The binder in these trials covers a broad surface of a DUF2199 domain-containing protein, where strands, loops and helices present a mix of aromatic, aliphatic and polar side chains. Every structure and outcome here comes from computer prediction, and no binding was measured.

Target sequence: MDGQGRAMWKCGICAQEHDGLATVFGAEAPDPWLQAPPAAREGGELNADMCVLNIEGEWHYFLRGHIEIPVTDAPGDVFAWSAWVSLSEDNMQQIAHHWENPARAFLAPMFGWLCNELPYETSTMSIPALVHNREPGLVPAIQLDPSVDHPLVKEQRTGIALHRLAEINQVVLG

Starting binder, a 74-residue miniprotein: MSDFLEYLYVETEEQARGESSAPGRNVGRTTKSQVEQDLAVLLKFFAGASPEEQLEALRRFFRFAYGIDLDDYL

The two are predicted to dock like this:
């Protein structure tokens, strides 16, 4: 990595060098926040890591984490989608209470639903997930339910090749 | 539809560290149990689905979230 969040390597598929590839792409907010009317957003809260929003009279809570995907032909390198997962009130309260405490890494995994559309041919909304909290200094890791038949889930399970990472860069940045 | 690409951006190493404050607004306390809260979300997302799709969603939920094979109770 060059210190700017980009990796430098050579693609084994196209025989080209892929320098400057981004390894983490993120969404600024959960899709429900982005689709909410302004009044709902005024009643809620969004920062870089947490979101609280009233939807149809009920409070909803979202946490940002990384869907980590190994890069199979660059050992030690990981691609991640930085995305938002809905959580129960109890789980959000637990993580908010422990936000700066290293003990948060020992909280049980927290169930939730993926709440961002990512650039795949089928919707990524509502894929079941477990959120694994990590020590302060790392956002939570998001484990997608491996039983779900979805390209994103397959990629997390098997990893992606460098060429696929270059394709993702082209789609997002292009 | 394709507008989701307009809000995706390269995340910096600082953002990856997760350094925000916890929300200060009404993190309300409901009386519903964790399972009830998860089920309400599940049922809302699959409300328009067929009964078979709803049952499959329930099977996945209990297996993935709780390690429970729902078929043992059917």
């Amino acid at each position: 990595m060059d210190g700017q969040g980009r990796a430098m390597w050579k693609c084994g598929i196209c025989a080209q060098e892929h320098d400057g590839l981004a390894t983490v792409f993120g969404a600024e907010a959960p899709d429900p926040w982005l689709q909410a009317p302004p009044a709902a957003r005024e009643g809620g809260e969004l920062n870089a890591d947490m979101c609280v929003l009233n939807i149809e009279g009920e409070w909803h809570y979202f946490l940002r984490g990384h869907i980590e995907i190994p890069v199979t032909d660059a050992p030690g390198d990981v691609f991640a989608w930085s995305a938002w997962v809905s959580l129960s009130e109890d789980n959000m309260q637990q993580i908010a209470h422990h936000w700066e405490n290293p003990a948060r890494a020992f909280l049980a995994p927290m169930f939730g639903w993926l709440c961002n559309e990512l650039p795949y041919e089928t919707s990524t909304m509502s894929i079941p997930a477990l959120v694994h909290n990590r020590e302060p200094g790392l956002v939570p890791a998001i484990q997608l339910d491996p039983s779900v038949d979805h390209p994103l889930v397959k990629e997390q399970r098997t990893g992606i090749a460098l060429h696929r990472l270059a394709e993702i860069n082209q789609v997002v940045l292009g | 539809m394709s507008d989701f690409l307009e809000y995706l951006y390269v995340e910096t190493e600082e953002q990856a560290r997760g350094e925000s404050s916890a929300p200060g607004r009404n993190v309300g306390r409901t009386t519903k149990s964790q399972v009830e809260q998860d089920l309400a979300v599940l049922l809302k997302f699959f409300a328009g689905a067929s009964p078979e799709e709803q049952l499959e969603a329930l099977r996945r939920f209990f297996r993935f979230a709780y390690g429970i094979d729902l078929d043992d109770y059917l």

Changes are always in the binder. Each trial is built on, and compared with, the best design so far, called the incumbent.

What does Y7L/S21T do to the starting design? The model cannot place that design reliably on the target, so neither Tyr7, in the first helix, nor the loop residue Ser21 has known partners. Predicted affinity is about the same. The placement stays uncertain, and the start remains the incumbent.

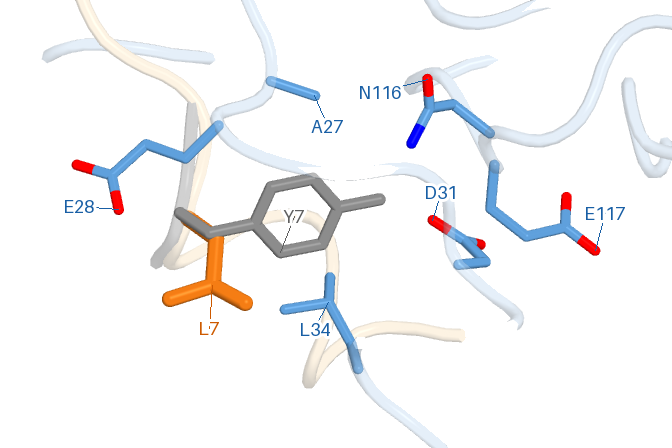
Y7L near target Ala27, Asp31 and Leu34, with the old side chain gray, the new one orange and target residues blue. The close-ups each come from a single predicted structure, whose polar contacts are dashed; a bond that most other predictions lack is treated as absent in the text.

How does L8F/F64Y fare? It enlarges one side chain in the binder's strand and one in its fourth helix, neither with established contacts. Predicted affinity is lower, and without a dependable pose the cause is unknown.

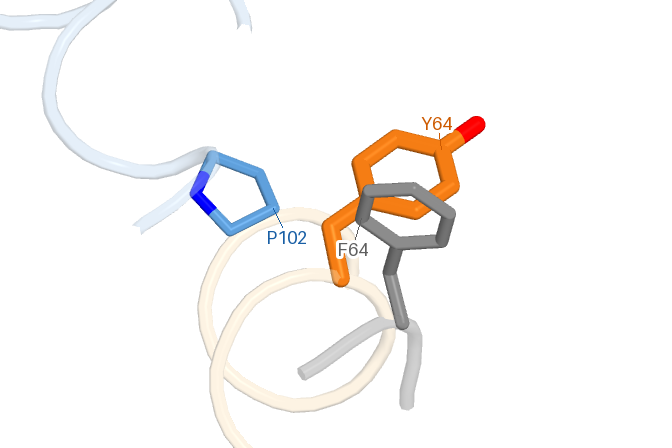
F64Y with target Pro102.

What about A65S, which adds a hydroxyl in the still unplaced fourth helix? This too gives lower predicted affinity, with no trustworthy contacts to explain it.

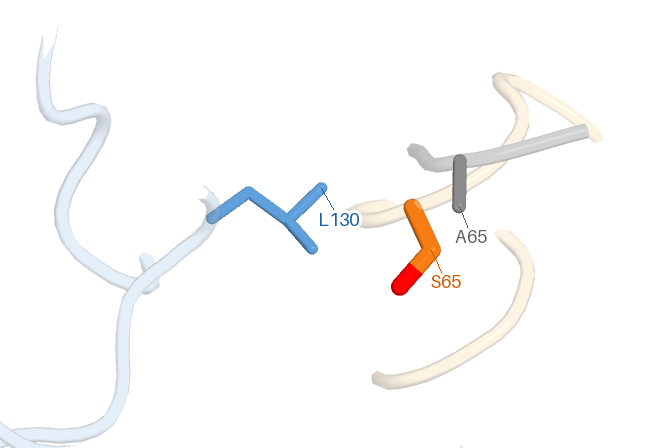
A65S with target Leu130.

What comes of Y9M/R17Y, in the strand and second helix? Neither old residue has a reliable partner. Predicted affinity falls, the docking remains unresolved, and the start stays in place.

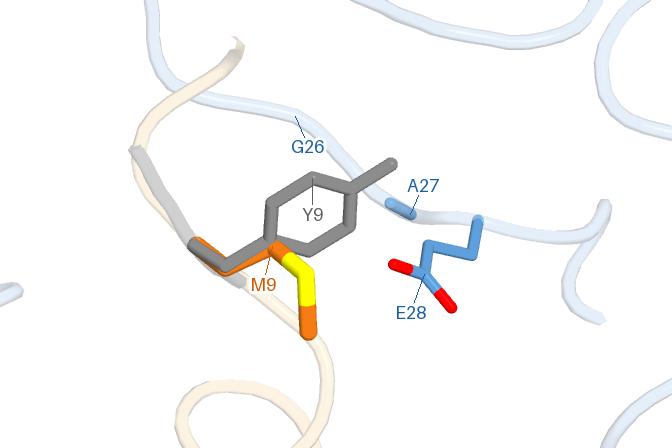
Y9M with target Gly26, Ala27 and Glu28.

What happens with V41H/F45K? It swaps hydrophobic residues of the third helix, both without known contacts, for polar ones. Predicted affinity is far higher, and this becomes the incumbent.

The binder now has a defined pose. Its His41 lies against target Ser86, Leu87, Ser88 and Trp113, hydrogen bonding to Ser86 and its backbone. Its Lys45 rests on target Trp113 and hydrogen bonds to Ser126. Both can cover an aromatic ring while satisfying nearby polar groups, which probably fixes the helix in position, though this trial cannot divide the credit.

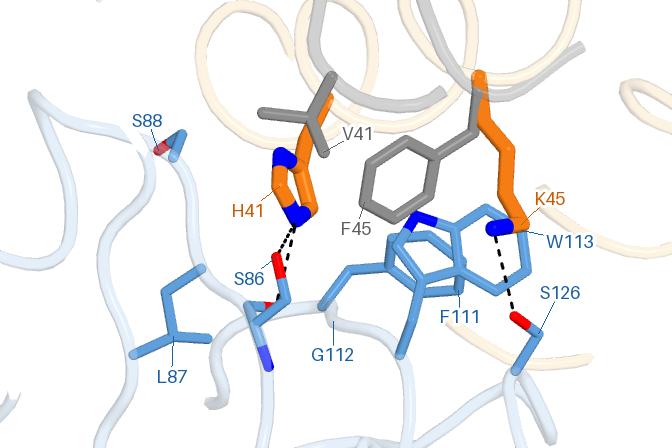
V41H/F45K with target Ser86, Leu87, Ser88, Trp113 and Ser126.

Where does L8T/V10Q/D38F/L42V lead? In the strand, Leu8 touches target Ala27, Pro119 and Val172, and Val10 touches Ala22, Phe25 and Leu173. In the third helix, Asp38 hydrogen bonds to target Asn91 and the Phe111 backbone, while Leu42 covers Phe111 and Trp113.

Predicted affinity is far lower, and the pose becomes uncertain again. Shrinking the leucines and removing the aspartate's bonding groups may weaken both regions at once, but no one change can be blamed.

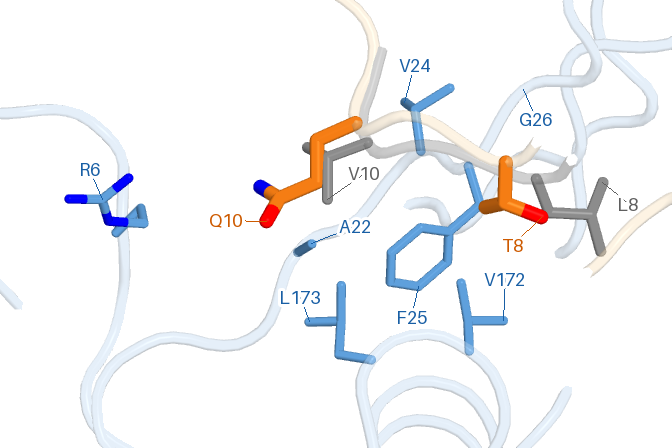
V10Q and L8T with target Ala22, Phe25, Val172 and Leu173.

How does F4H/E11G/A22M/A65M compare? Phe4 meets target Gln35 and Glu117; Ala22 meets Met50, Ala96 and Trp99; Ala65 grazes Leu130. The loop residue Glu11 pairs backbones with target Val24, forms a salt bridge with Arg64 and hydrogen bonds to His66 and Ser82.

The result is lower predicted affinity. Binder His4 bonds to target Asp31, Met22 touches Met92 and Ala96, and Met65 reaches Phe111 and Leu130. Gly11, however, keeps only the backbone pairing, and the missing glutamate may outweigh these gains.

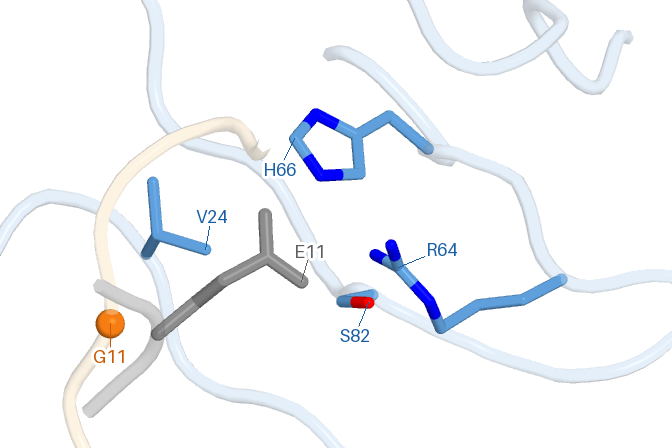
E11G with target Val24, Arg64, His66 and Ser82.

What follows from A16W/Q34P/Q37I/A65Y? Ala16 pairs backbones with target Val139, and Ala65 skims Leu130. In the third helix, Gln34 and Gln37 both hydrogen bond to target Asn91, and touch Ala108 and Asp90, respectively.

Predicted affinity is lower. Binder Trp16 adds contact with target Val24 and His66, and Tyr65 with Pro109. Yet the bonds to Asn91 disappear, as does one from binder His41 to Ser86. Added bulk apparently fails to repay the combined polar losses.

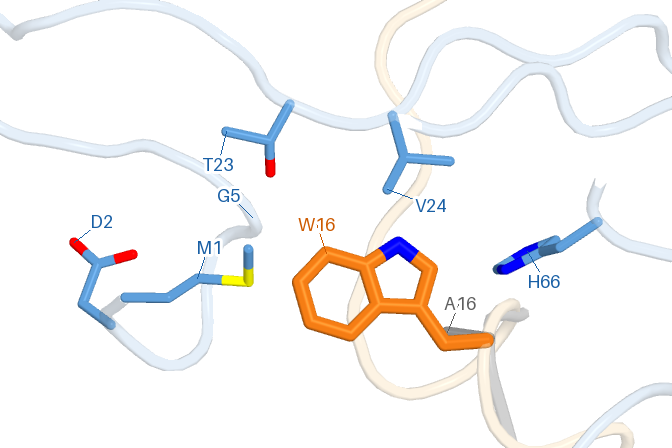
A16W with target Val24 and His66.

What does E19D/S21D/N26P/F46Y bring? In the binder's long loop, Glu19 brushes target Asp49, Ser21 bonds through its backbone to Asn47, and Asn26 has no lasting partner. Phe46, in the third helix, lies on target Trp113.

Predicted affinity is higher, and all four changes carry forward. Binder Pro26 nestles against target Tyr61, Glu89, Met92 and Gln93, while Asp19 gains a backbone bond to Asp49. Asp21 and Tyr46 keep the earlier contacts, and neighboring loop residues now reach target Glu45 and Val52. Proline restricts the backbone and may help settle the loop, although it is not tested alone.

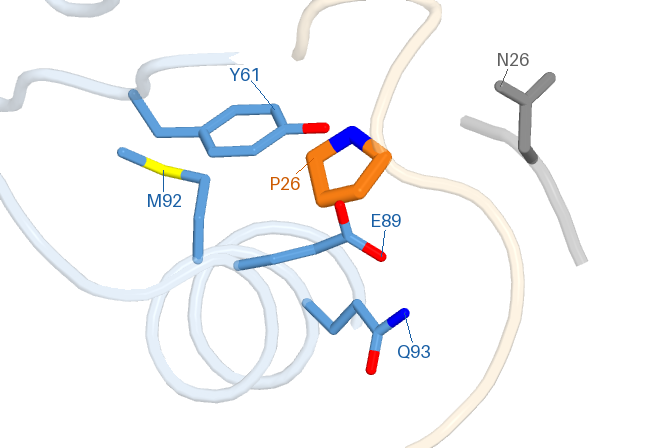
N26P with target Tyr61, Glu89, Met92 and Gln93.

What is the effect of F61Y, where Phe61 of the fourth helix leans on target Phe111? Predicted affinity rises, giving a new incumbent. The tyrosine keeps that aromatic contact, and binder Ala65 now sits against target Leu130. The helix may seat better, but no new hydrogen bond explains the hydroxyl's benefit.

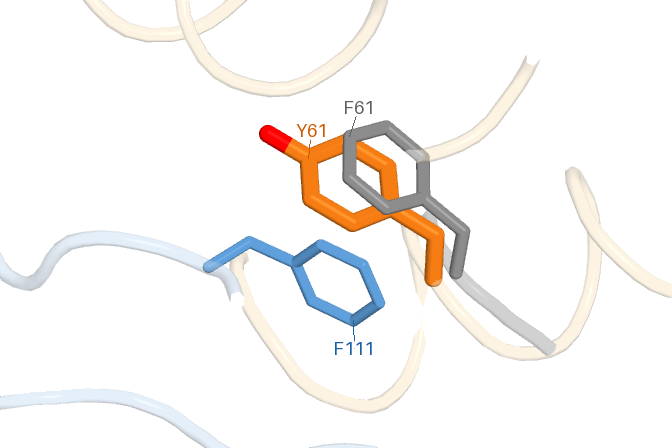
F61Y with target Phe111.

What if H41V restores the original valine? His41 currently bonds to target Ser86 and touches Leu87, Ser88 and Trp113. Predicted affinity is far lower. Of those partners, valine retains only Trp113, and binder Pro26 loses target Glu89 and Met92. This single change shows that the histidine matters, probably because valine has neither its reach nor its bonding nitrogens.

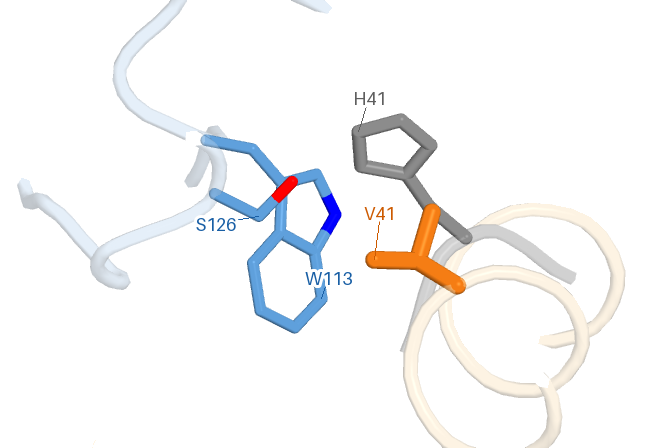
H41V with target Trp113 and Ser126.

How does L5R/V10Q/R17K/R60H turn out? Leu5 touches target Pro119, and Val10 touches Ala22, Phe25 and Leu173. Arg17 pairs backbones with target Gly137 and Leu138, and Arg60 hydrogen bonds to Ser147.

Predicted affinity is essentially unchanged, so the incumbent stays. Binder Arg5 moves to target Val172, Gln10 keeps Ala22 and Phe25, and His60 only grazes Ser147. Lys17 preserves the backbone bonds, which need no particular side chain. Since V10Q is tolerated here, it seems unlikely to explain the earlier loss of pose by itself.

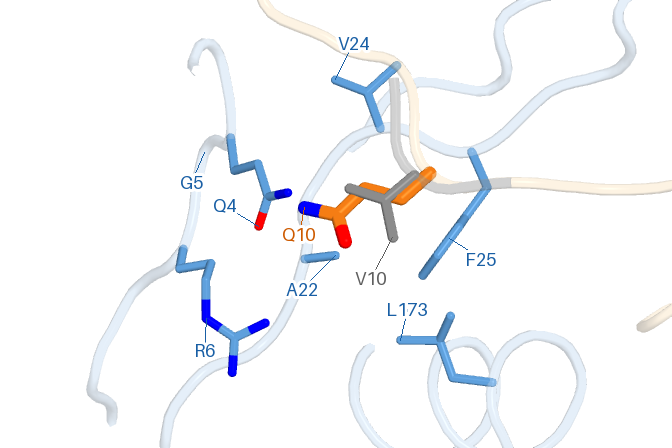
V10Q with target Ala22, Phe25 and Leu173.

What about L5I/A16V/Q37E/L42I? Leu5 meets target Pro119, Ala16 pairs with Val139, and Leu42 covers Phe111 and Trp113. Gln37 bonds to target Ser88 and Gln94 and lies against Asp90.

This set has far lower predicted affinity. Binder Ile42 keeps its partners, but Ile5 leaves target Pro119 and Val16 loses the backbone pairing. Glu37 puts a negative charge beside target Asp90, and binder Asp21 approaches target Glu100. Repulsion and the poor helical fit of beta-branched side chains may both contribute.

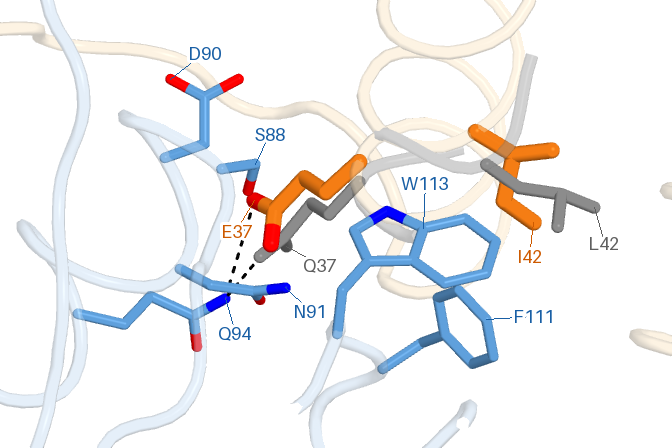
Q37E and L42I with target Asp90, Gln94, Phe111 and Trp113.

What does E11L do by itself? Glu11 engages target Val24, Arg64, His66 and Ser82. Predicted affinity drops. Leucine finds no stable partner, the pose shifts, and binder Leu5, Tyr7 and Leu8 lose contacts. Together with the glycine variant, this suggests the site needs a carboxylate, whose role hydrophobic bulk cannot fill.

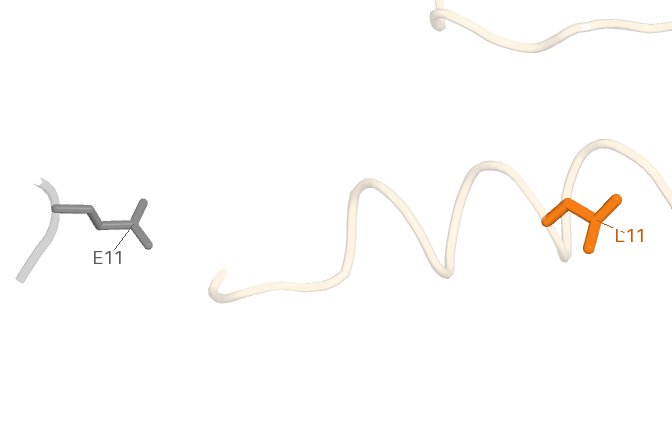
E11L, with no target residue near enough to be drawn.

And Q34P alone? Gln34 hydrogen bonds to target Asn91 and Gln94 and touches Ala108. There is no clear change in predicted affinity, and the glutamine is kept. Proline holds only the Ala108 contact, so these hydrogen bonds seem dispensable, perhaps because water can replace them.

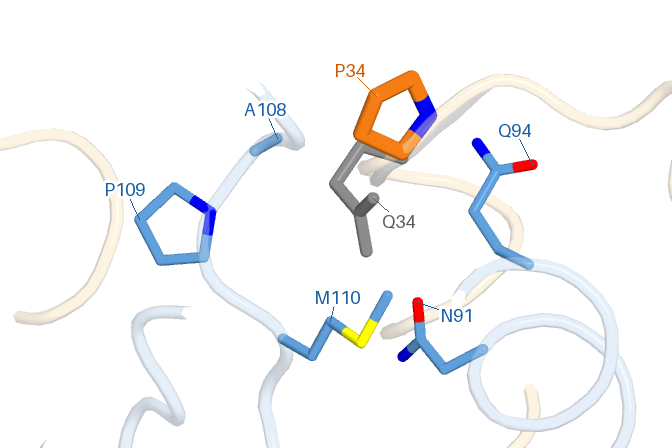
Q34P with target Asn91, Gln94 and Ala108.

What results from Q37V/H41V? Gln37 engages target Ser88, Asp90 and Gln94, while His41 bridges Ser86 and Trp113. Predicted affinity is far lower. The valines keep some packing, against target Asp90, Ser88 and Trp113, but form no hydrogen bonds. H41V alone already causes a large drop, so the cost of Q37V is unclear.

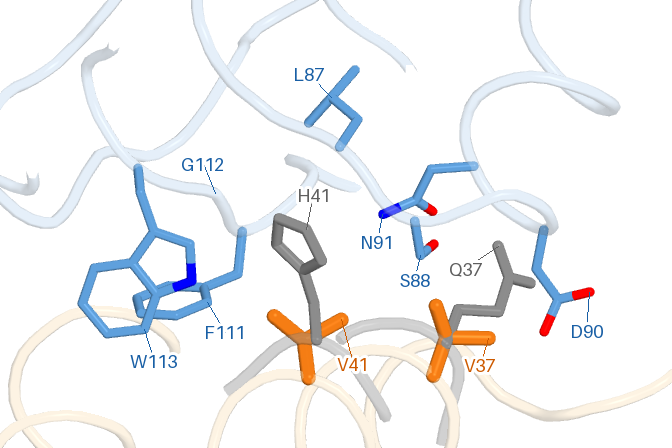
H41V and Q37V with target Ser88, Asp90 and Trp113.

The best design overall carries E19D/S21D/N26P/V41H/F45K/F46Y/F61Y. It has a confidently modelled interface and far higher predicted affinity than the start.

Final binder: MSDFLEYLYVETEEQARGDSDAPGRPVGRTTKSQVEQDLAHLLKKYAGASPEEQLEALRRYFRFAYGIDLDDYL

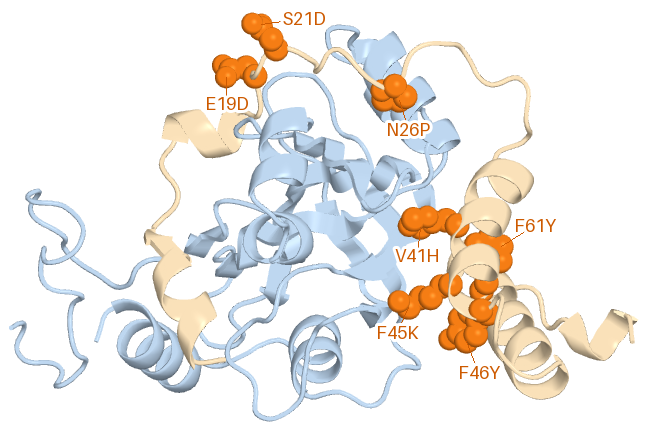
The final complex, with the target pale blue, the binder pale orange and side chains that differ from the start as orange spheres.

The predictions favor a binder that covers target Phe111 and Trp113 while satisfying the polar groups around them. The clearest preferences are histidine at binder position 41, facing target Ser86, and glutamate at 11, facing Arg64, His66 and Ser82. Tyrosine at 61 is preferred to phenylalanine against target Phe111.

Lys45 beside target Trp113 and Ser126, and Pro26 against target Tyr61 and Met92, are supported only in combination, as is keeping Leu8, Ala16, Asp38, Gln37 and Leu42. Binder positions 10, 17 and 34 look more forgiving. The predictions argue against trading the polar anchors at 11 and 41 for aliphatic side chains and, less firmly, against placing an acid at 37 next to target Asp90.